Substitutions in a helical minibinder against the hydrolase BaeB

A helix-borne phenylalanine stood out at the chosen site on BaeB, a probable zinc-dependent hydrolase of polyketide biosynthesis from Lachnospiraceae. All structures were modelled, and every effect came from comparing predicted interfaces, with nothing measured.

Target sequence, possibly one domain of the protein: MNYHIEKLNEQTWLIEEYSNTASAYMYLLTGREKALLIDTGFGTIPLKSICEELTVLPVTVALTHGHVDHIGGTGAFEEVWLAKEDKELYEAHSREDVRHIFTQDELFPVKENCSYFESEMVFEIGDRPVRVVRTPGHSVGSVCFLDEKNRWMFTGDTCCKAHVLLQMEFAAPMQTYKKSLEKLIAMESLYDITWPGHHIKPVEKQVIHDFLTAVEGITGGTMEGAWTELPMGKARLLEYKEIGIEY

Starting binder, 72 residues: MTKEEKKRLIRDLIALLDDFIYYNERRLEISKKIFATSEDPEFIKEVMEYSERAIENHKKAMKRLQKELKEL

Here is the predicted structure of the unmutated complex.
């Protein structure tokens, strides 16, 4: 098994899992009373034991979304939270035959039943409130987590400095993703940088504006992605600055 | 699961694999650029070797899924 741990500050660690297929970022946040683990990777590493080496506090899992590369380690934890809108996605990607497409390694179990975020939920972990921010787009149940104390937004796959995939079955409509980007920008006085699920980290806030510009171009008819042959069929791809939209 | 549901699932899995190839190609490019100036070049070298293996594994899995999709 292969992973790397980066300490971001005295109460926060990035855990990077290197599966056979791709790496994924997870973030362990500690407060005075509890820890919050944002995402769980592909499920190829002993994530609970790794967390226990970093903190003695009880660990709650909060998922950014229900894709296979974020839910894989959930079965080791007693308390796992997901947006209800991603329930179907989580169930589809929890299947053993699906998970084994992405790795030949022995897999840790996935939790059968998650708790679902309530509207306007805040995780109180002890002098470090972490707010759930609903940002449907990449998936219908995608969320970000606002760490108010550190002024950080954990964004999963919503706005990586890379391509966003909006063409998959469980994605939200483009106009819904537009509203999510507008929400993140409206909140930008509350955070300084973002932490993604993949790629370059951390990410500057300008990247959210670049995504919004691209989406406004598409929905307003002033930009158009080129038809591109992809392994699963044709999709439109709009490249804009350091990001892109696959739709 | 119906045949149509299975086709949609496989198309999505292919899309994810293609995106993961993109991830690893970007990681490899960035790693090559920063290798000479890194404070931890041994870690960067491990990441580069990982990225190359992961790309090859994806291409194999991709061929299997594309064949399965065509046969449905």
């Amino acid at each position: 098994m292969n992973y790397h741990i980066e300490k971001l500050n005295e109460q926060t660690w990035l855990i990077e899992e290197y599966s056979n297929t791709a790496s994924a970022y997870m973030y362990l946040l500690t407060g005075r009373e509890k820890a919050l683990l944002i995402d769980t990777g592909f499920g190829t590493i002993p994530l609970k034991s790794i967390c226990e080496e970093l903190t003695v506090l009880p660990v709650t899992v909060a998922l950014t979304h229900g894709h296979v590369d974020h839910i894989g380690g959930t079965g080791a934890f007693e308390e796992v939270w997901l947006a209800k809108e991603d329930k179907e996605l989580y169930e589809a990607h929890s299947r053993e035959d699906v998970r084994h497409i992405f790795t030949q390694d022995e897999l840790f179990p996935v939790k059968e039943n998650c708790s679902y975020f309530e509207s306007e939920m805040v995780f109180e972990i002890g002098d470090r409130p972490v707010r759930v921010v609903r940002t449907p787009g990449h998936s219908v149940g995608s969320v970000c987590f606002l760490d108010e104390k550190n002024r950080w937004m954990f964004t999963g796959d919503t706005c990586c400095k890379a391509h966003v995939l909006l063409q998959m079955e469980f994605a939200a409509p483009m106009q819904t993703y537009k509203k999510s980007l507008e929400k993140l920008i409206a909140m930008e006085s509350l955070y300084d940088i973002t932490w993604p699920g993949h790629h370059i980290k951390p990410v500057e806030k300008q990247v959210i504006h670049d995504f919004l510009t691209a989406v406004e171009g598409i929905t307003g008819g002033t930009m158009e992605g080129a038809w591109t042959e992809l392994p699963m069929g044709k999709a439109r791809l709009l490249e804009y600055k350091e990001i892109g939209i696959e739709y | 699961m119906t045949k149509e549901e299975k086709k949609r699932l496989i198309r999505d899995l292919i899309a994810l694999l293609d995106d993961f190839i993109y991830y690893n190609e970007r990681r490899l490019e960035i790693s090559k650029k920063i290798f000479a100036t890194s404070e931890d070049p041994e870690f960067i070298k491990e990441v580069m070797e990982y990225s190359e293996r992961a790309i090859e594994n994806h291409k194999k899995a991709m061929k299997r899924l594309q064949k399965e999709l065509k046969e449905l």

The binder's first helix lay against target Phe102, Met168, Met232 and His199. Its second ran past the target's Tyr18 to Thr21 stretch. The starting design was the first lead, and all substitutions were in the binder.

Trial 1. F20R+Y23L was predicted to be neutral and was not kept. Binder Phe20 had nestled among target Ala22, Phe42, Asp69 and Phe102. Arginine lost the aromatic partners but formed a salt bridge with Asp69, possibly in compensation. Leu23 retained the tyrosine's contact with target His199 and added His198.

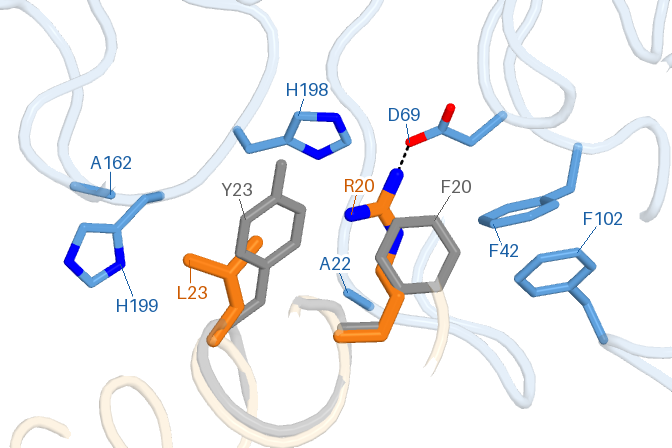
F20R+Y23L near target Phe42, Asp69, Phe102 and His199, with old side chains gray, new ones orange and target residues blue. Dashes in these pictures mark polar contacts in a single prediction; the discussion ignores those that don't recur across predictions.

Trial 2. A15H+F20Q sent computed binding sharply down and was dropped. Binder His15 kept alanine's partners, target Met168 and Met232, while reaching Leu165 and hydrogen-bonding to Glu246. Gln20 bonded to the target's Ser23 backbone but left Phe42, Asp69 and Phe102. Losing the ring without arginine's salt bridge may have been costly, though His15 could share the blame.

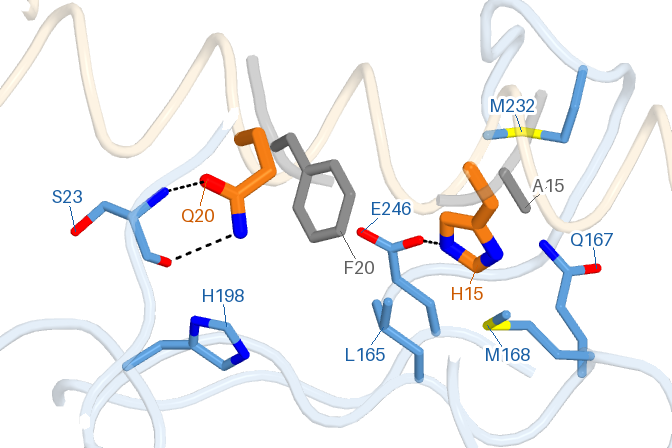
A15H+F20Q with target Ser23, Leu165, Met168, Met232 and Glu246.

Trial 3. N57S+A61V made no appreciable predicted difference, so the current lead stood. Serine lost asparagine's faint contact with target Asn20, and valine, like alanine, only grazed target Ile101. Both positions looked peripheral.

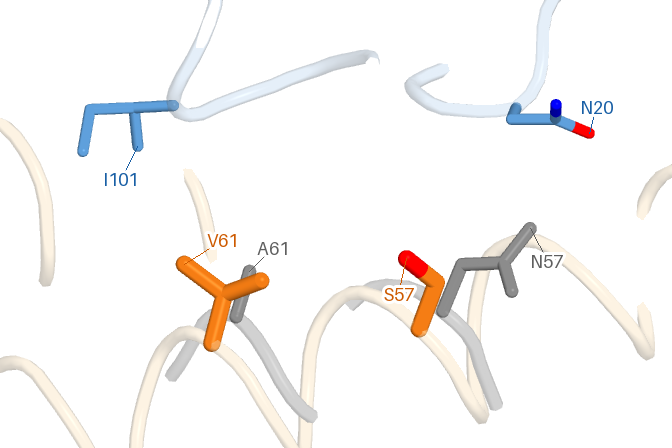
N57S+A61V with target Asn20 and Ile101.

Trial 4. Y22E+Y23I left computed binding about level and was not adopted. Glu22 gave up the tyrosine's contact with target His199 and placed a negative charge near target Glu246. Ile23 extended from target His199 to Ala22 and His198, perhaps offsetting that repulsion.

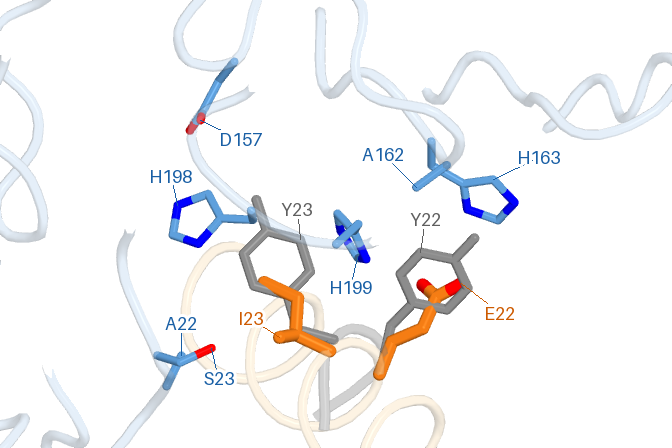
Y22E+Y23I near target Ala22, His163, His198 and His199.

Trial 5. Y23D+R26Y was neither favored nor disfavored by the calculation and was set aside. Asp23 stayed against target His199 and added a hydrogen bond to it. Arg26 had only brushed that histidine, and Tyr26 found no lasting partner. Position 23 apparently did not need a ring.

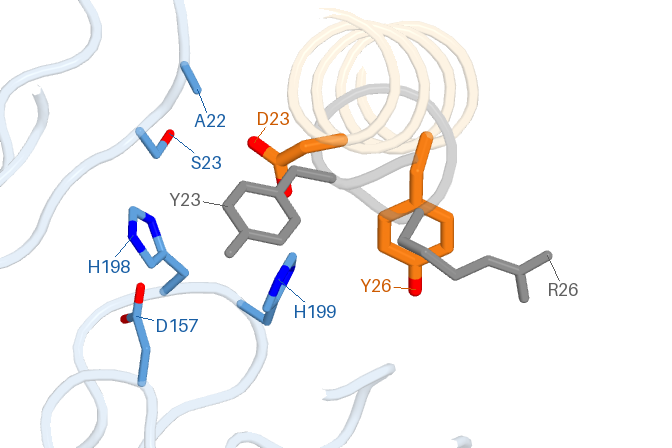
Y23D+R26Y near target His198 and His199.

Trial 6. Y50Q+H58F gave a better predicted binder, which became the current lead. Tyr50 had rested on target Tyr18 and Ser19, bonding to the latter's backbone. Gln50 kept Tyr18 and bonded to the target's Met1 backbone instead. Phe58 lost histidine's hydrogen bond to the target's Thr21 backbone, but stayed against that residue and reached Phe102. A nonpolar ring plausibly suited this aromatic neighbor, although neither substitution was tested alone.

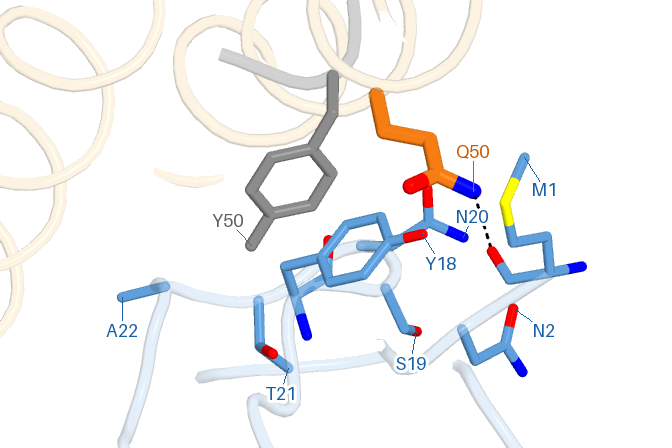
Y50Q with target Met1, Asn2, Tyr18 and Ser19.

Trial 7. R26H+R27L+F43W+A61W was disfavored by the calculation and discarded. In the current lead, Arg26 hydrogen-bonded to target His199 and the Lys161 backbone, Arg27 formed a salt bridge with target Glu16, and Phe43 lay on target His4 and Tyr18. None of their replacements held a steady contact. Trp61 settled against target Ile101, which seemingly could not make up for those losses.

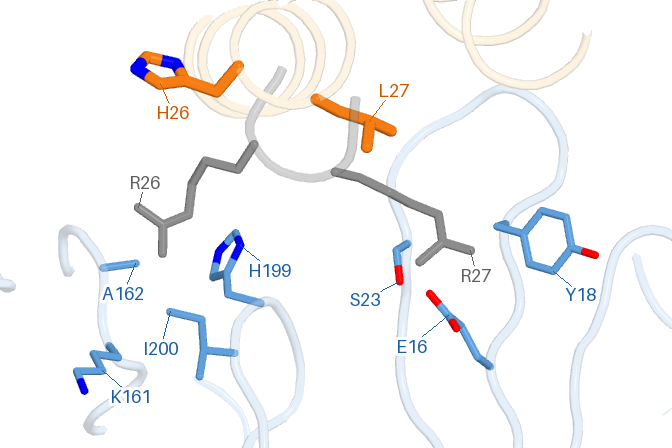
R26H+R27L with target Glu16, Tyr18, Lys161 and His199.

Trial 8. With E5M+D19H+Y23L+F43Y, computed binding went up, and all four were carried into the new lead. His19 kept aspartate's contact with target Leu165 and added His163. Tyr43 preserved the ring contacts with target His4 and Tyr18 while hydrogen-bonding to Glu16. Leu23 held only target His198, giving up Ala22 and His199, and position 5 stayed off the interface. Binder Tyr22 also gained a bond to the target's His163 backbone. His19 and Tyr43 seemed the likeliest contributors, but neither was isolated.

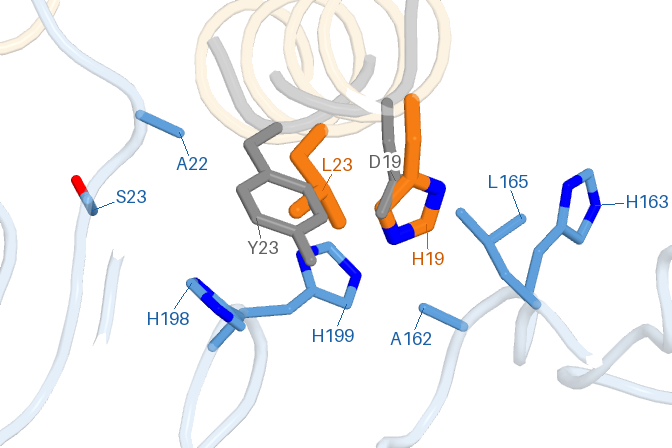
D19H+Y23L with target His163, Leu165, His198 and His199.

Trial 9. L17K+Y43F was predicted to be deleterious and was rejected. Lys17 kept leucine's partners, target Ile101 and Phe102, and bonded to the Ile101 backbone, but it brought a charge to a nonpolar patch. Binder Leu13 also lost touch with target Ile101. Phe43, lacking the hydroxyl, gave up the bond to target Glu16. Either substitution could have caused the decline.

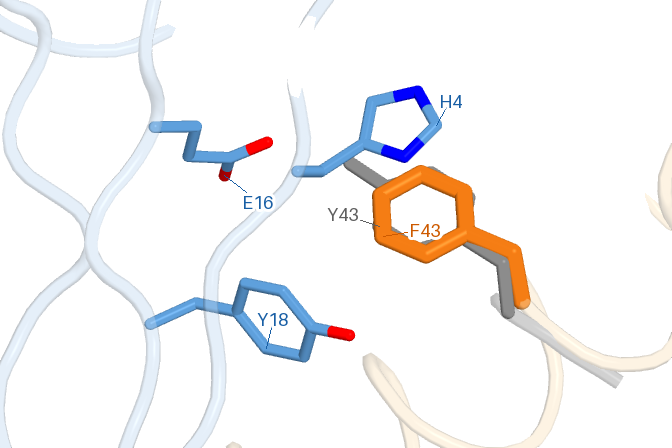
Y43F with target His4, Glu16 and Tyr18.

Trial 10. A15R+R26M was neutral in the calculation and was not retained. Arg15 traded target Met168 for Leu165 while keeping Met232, and Met26 leaned on target His199 as arginine had. Position 15 could evidently hold a long side chain, so size alone probably did not explain trial 2.

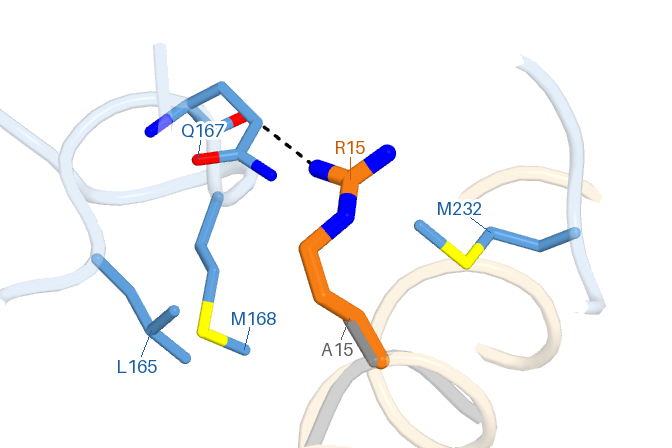
A15R with target Leu165, Met168 and Met232.

Trial 11. D12R+L16M+L17V+Q50N produced a poorer predicted binder, and the current lead remained. Arg12 formed a salt bridge with target Glu169 but lost aspartate's bond to its backbone and the contact with Met168. Met16 added target His93 to leucine's Phe102 and Met168, whereas the shorter Val17 kept Phe102 but no longer reached Ile101. Asn50 exchanged glutamine's bonds to target Asn2 and the Asn20 backbone for one to the Tyr18 backbone. No single cause could be assigned.

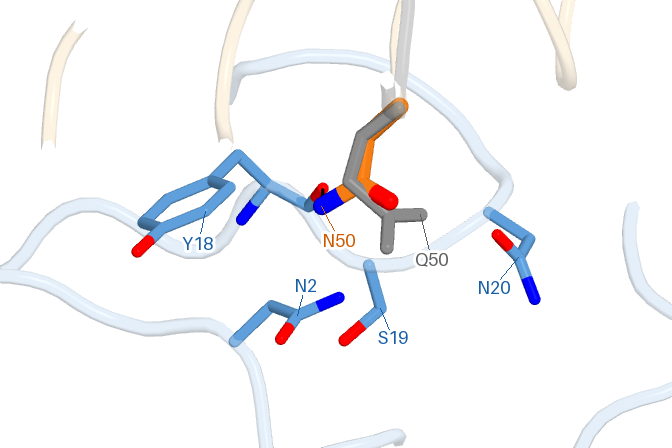
Q50N with target Asn2, Tyr18, Ser19 and Asn20.

Trial 12. Y22M+Q50N left computed binding essentially unchanged and was not taken forward. Tyr22 had lain on target Ala162 and His163, bonding to the latter's backbone, while methionine scarcely reached His163. Asn50 this time bonded to both target Asn2 and the Tyr18 backbone. Its tolerance here suggested that the other substitutions mattered more in trial 11.

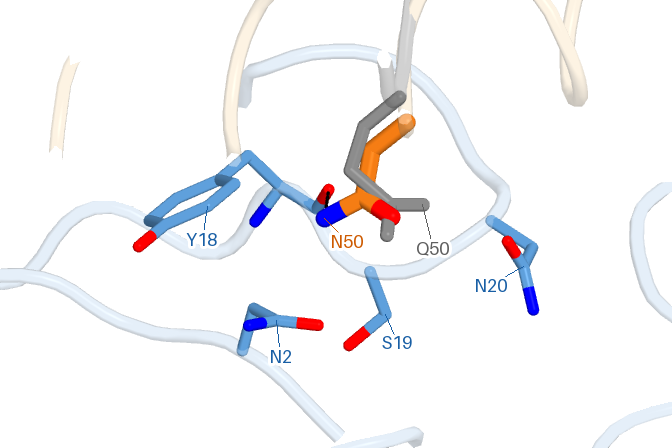
Q50N beside target Asn2, Tyr18, Ser19 and Asn20.

Trial 13. Computed binding went down with F20Y+L23F+V47I+F58M, so the set was dropped. Tyr20 kept phenylalanine's partners and added a hydrogen bond to target Asp69. Phe23 spread from target His198 to Ala162 and His199, and Met58 still touched target Thr21 and Phe102. Ile47 lost valine's contact with target Tyr18. That loss or the missing ring at 58 may have mattered, but the contacts gave no clear explanation.

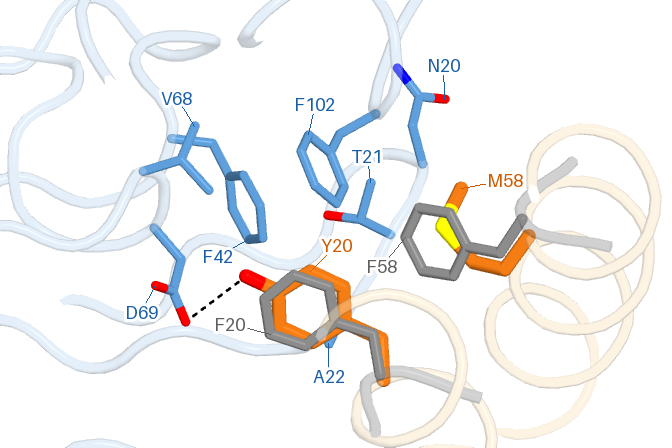
F20Y+F58M with target Thr21, Phe42, Asp69 and Phe102.

Trial 14. L9Y+L16F+L17K+Y43F was strongly disfavored by the calculation and was rejected. Tyr9 rested on target Val98, which leucine had only grazed, and Phe16 reached beyond target Phe102 and Met168 to His67 and His93. However, binder Leu13 lost target Val98, Lys17 nearly left Ile101 and Phe102, and Phe43 lost both Glu16 and Tyr18. The fall exceeded that for L17K+Y43F alone, suggesting that one or both added rings disturbed the seating of the first helix.

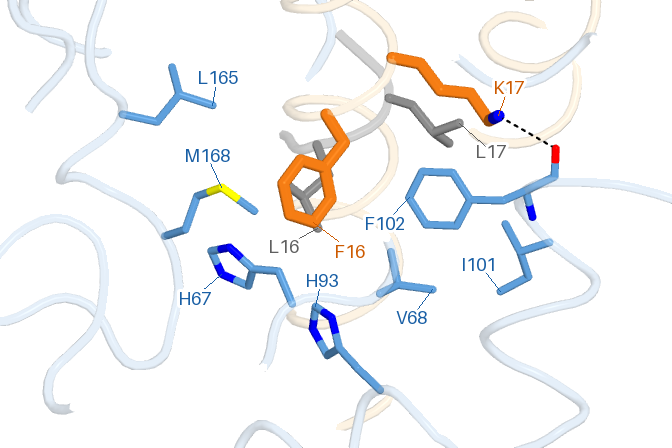
L16F+L17K with target His67, His93, Ile101, Phe102 and Met168.

Trial 15. D18S+F20Y+R53L+R64L was predicted to be neutral and was not kept. Ser18 removed a negative charge near target Glu246 but mostly lost aspartate's contact with Pro231. Leu53 gave up arginine's hydrogen bond to target Asn20, and position 64 remained out of contact. Tyr20 again bonded to target Asp69, and its tolerance here made it an unlikely sole cause of the decline in trial 13.

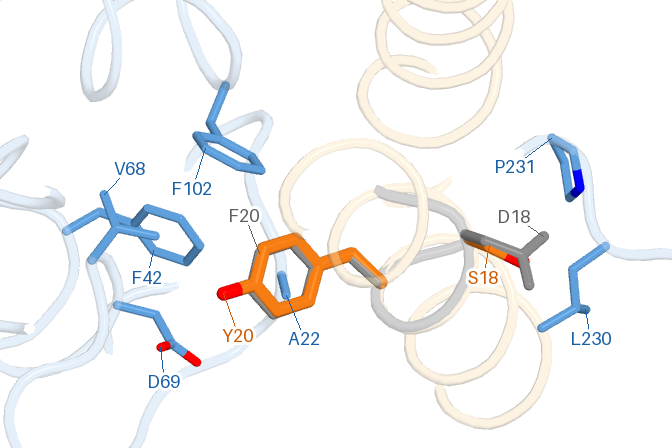
D18S+F20Y with target Phe42, Asp69, Phe102 and Pro231.

Trial 16. Y22K+R26D+S31D+F58Y brought no clear change in computed binding, and the current lead stayed. Lys22 exchanged the tyrosine's contacts with target Ala162 and His163 for a salt bridge with Glu246. Asp26 hydrogen-bonded to target His199, which arginine had rested against, while position 31 remained uninvolved. Tyr58 kept target Thr21 and Phe102 and added bonds to the Ala22 and Phe102 backbones. The new polar contacts may simply have balanced those lost.

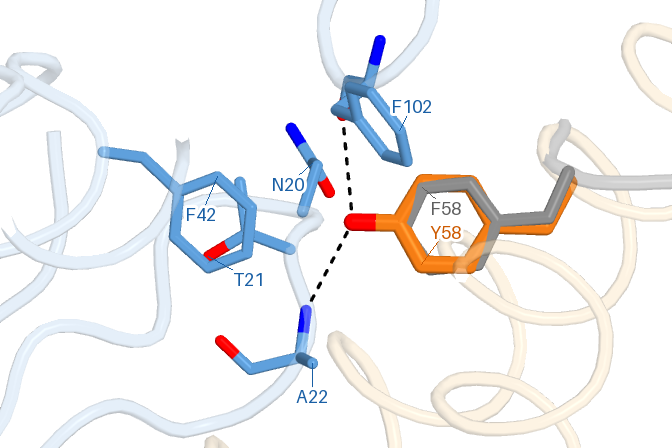
F58Y with target Thr21, Ala22 and Phe102.

The best design overall came from trial 8 and carried E5M+D19H+Y23L+F43Y+Y50Q+H58F. It was a better predicted binder than the start, with a confidently modelled interface.

Final sequence: MTKEMKKRLIRDLIALLDHFIYLNERRLEISKKIFATSEDPEYIKEVMEQSERAIENFKKAMKRLQKELKEL

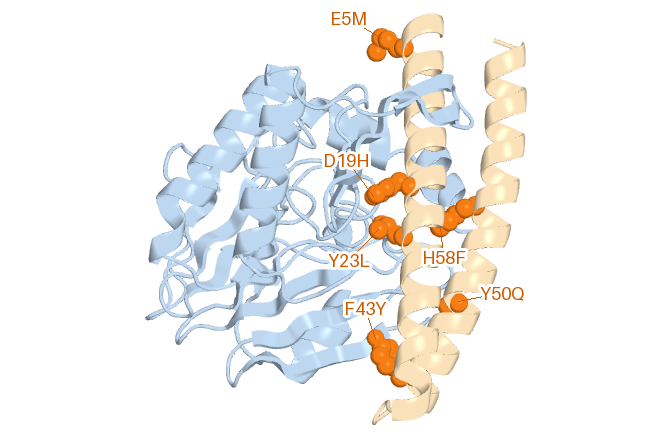
The whole final complex, with the target pale blue, the binder pale orange and the side chains that differ from the start as orange spheres.

The predictions favored a nonpolar core around target Phe102 and Ile101, supplied by binder Leu13, Leu16, Leu17, Phe20 and Phe58. Tyrosine was tolerated at 20 and 58, and arginine at 20 where it paired with target Asp69. Outside that core, the favored design placed His19 against target His163 and Leu165, Tyr43 and Val47 on target Tyr18, and an amide at 50 near target Asn2. Binder Arg27 and Tyr43 engaged target Glu16, while binder Arg8 and Asp12 held target Glu169. Binder positions 22, 23 and 26 accepted varied chemistry.

The calculations argued against sets that replaced Leu16 or Leu17, paired His15 with Gln20, or removed contacts with target Glu16 and Tyr18. Because substitutions always came in groups, these preferences remained inferences, and an extra hydrogen bond or salt bridge was no guarantee of better predicted binding.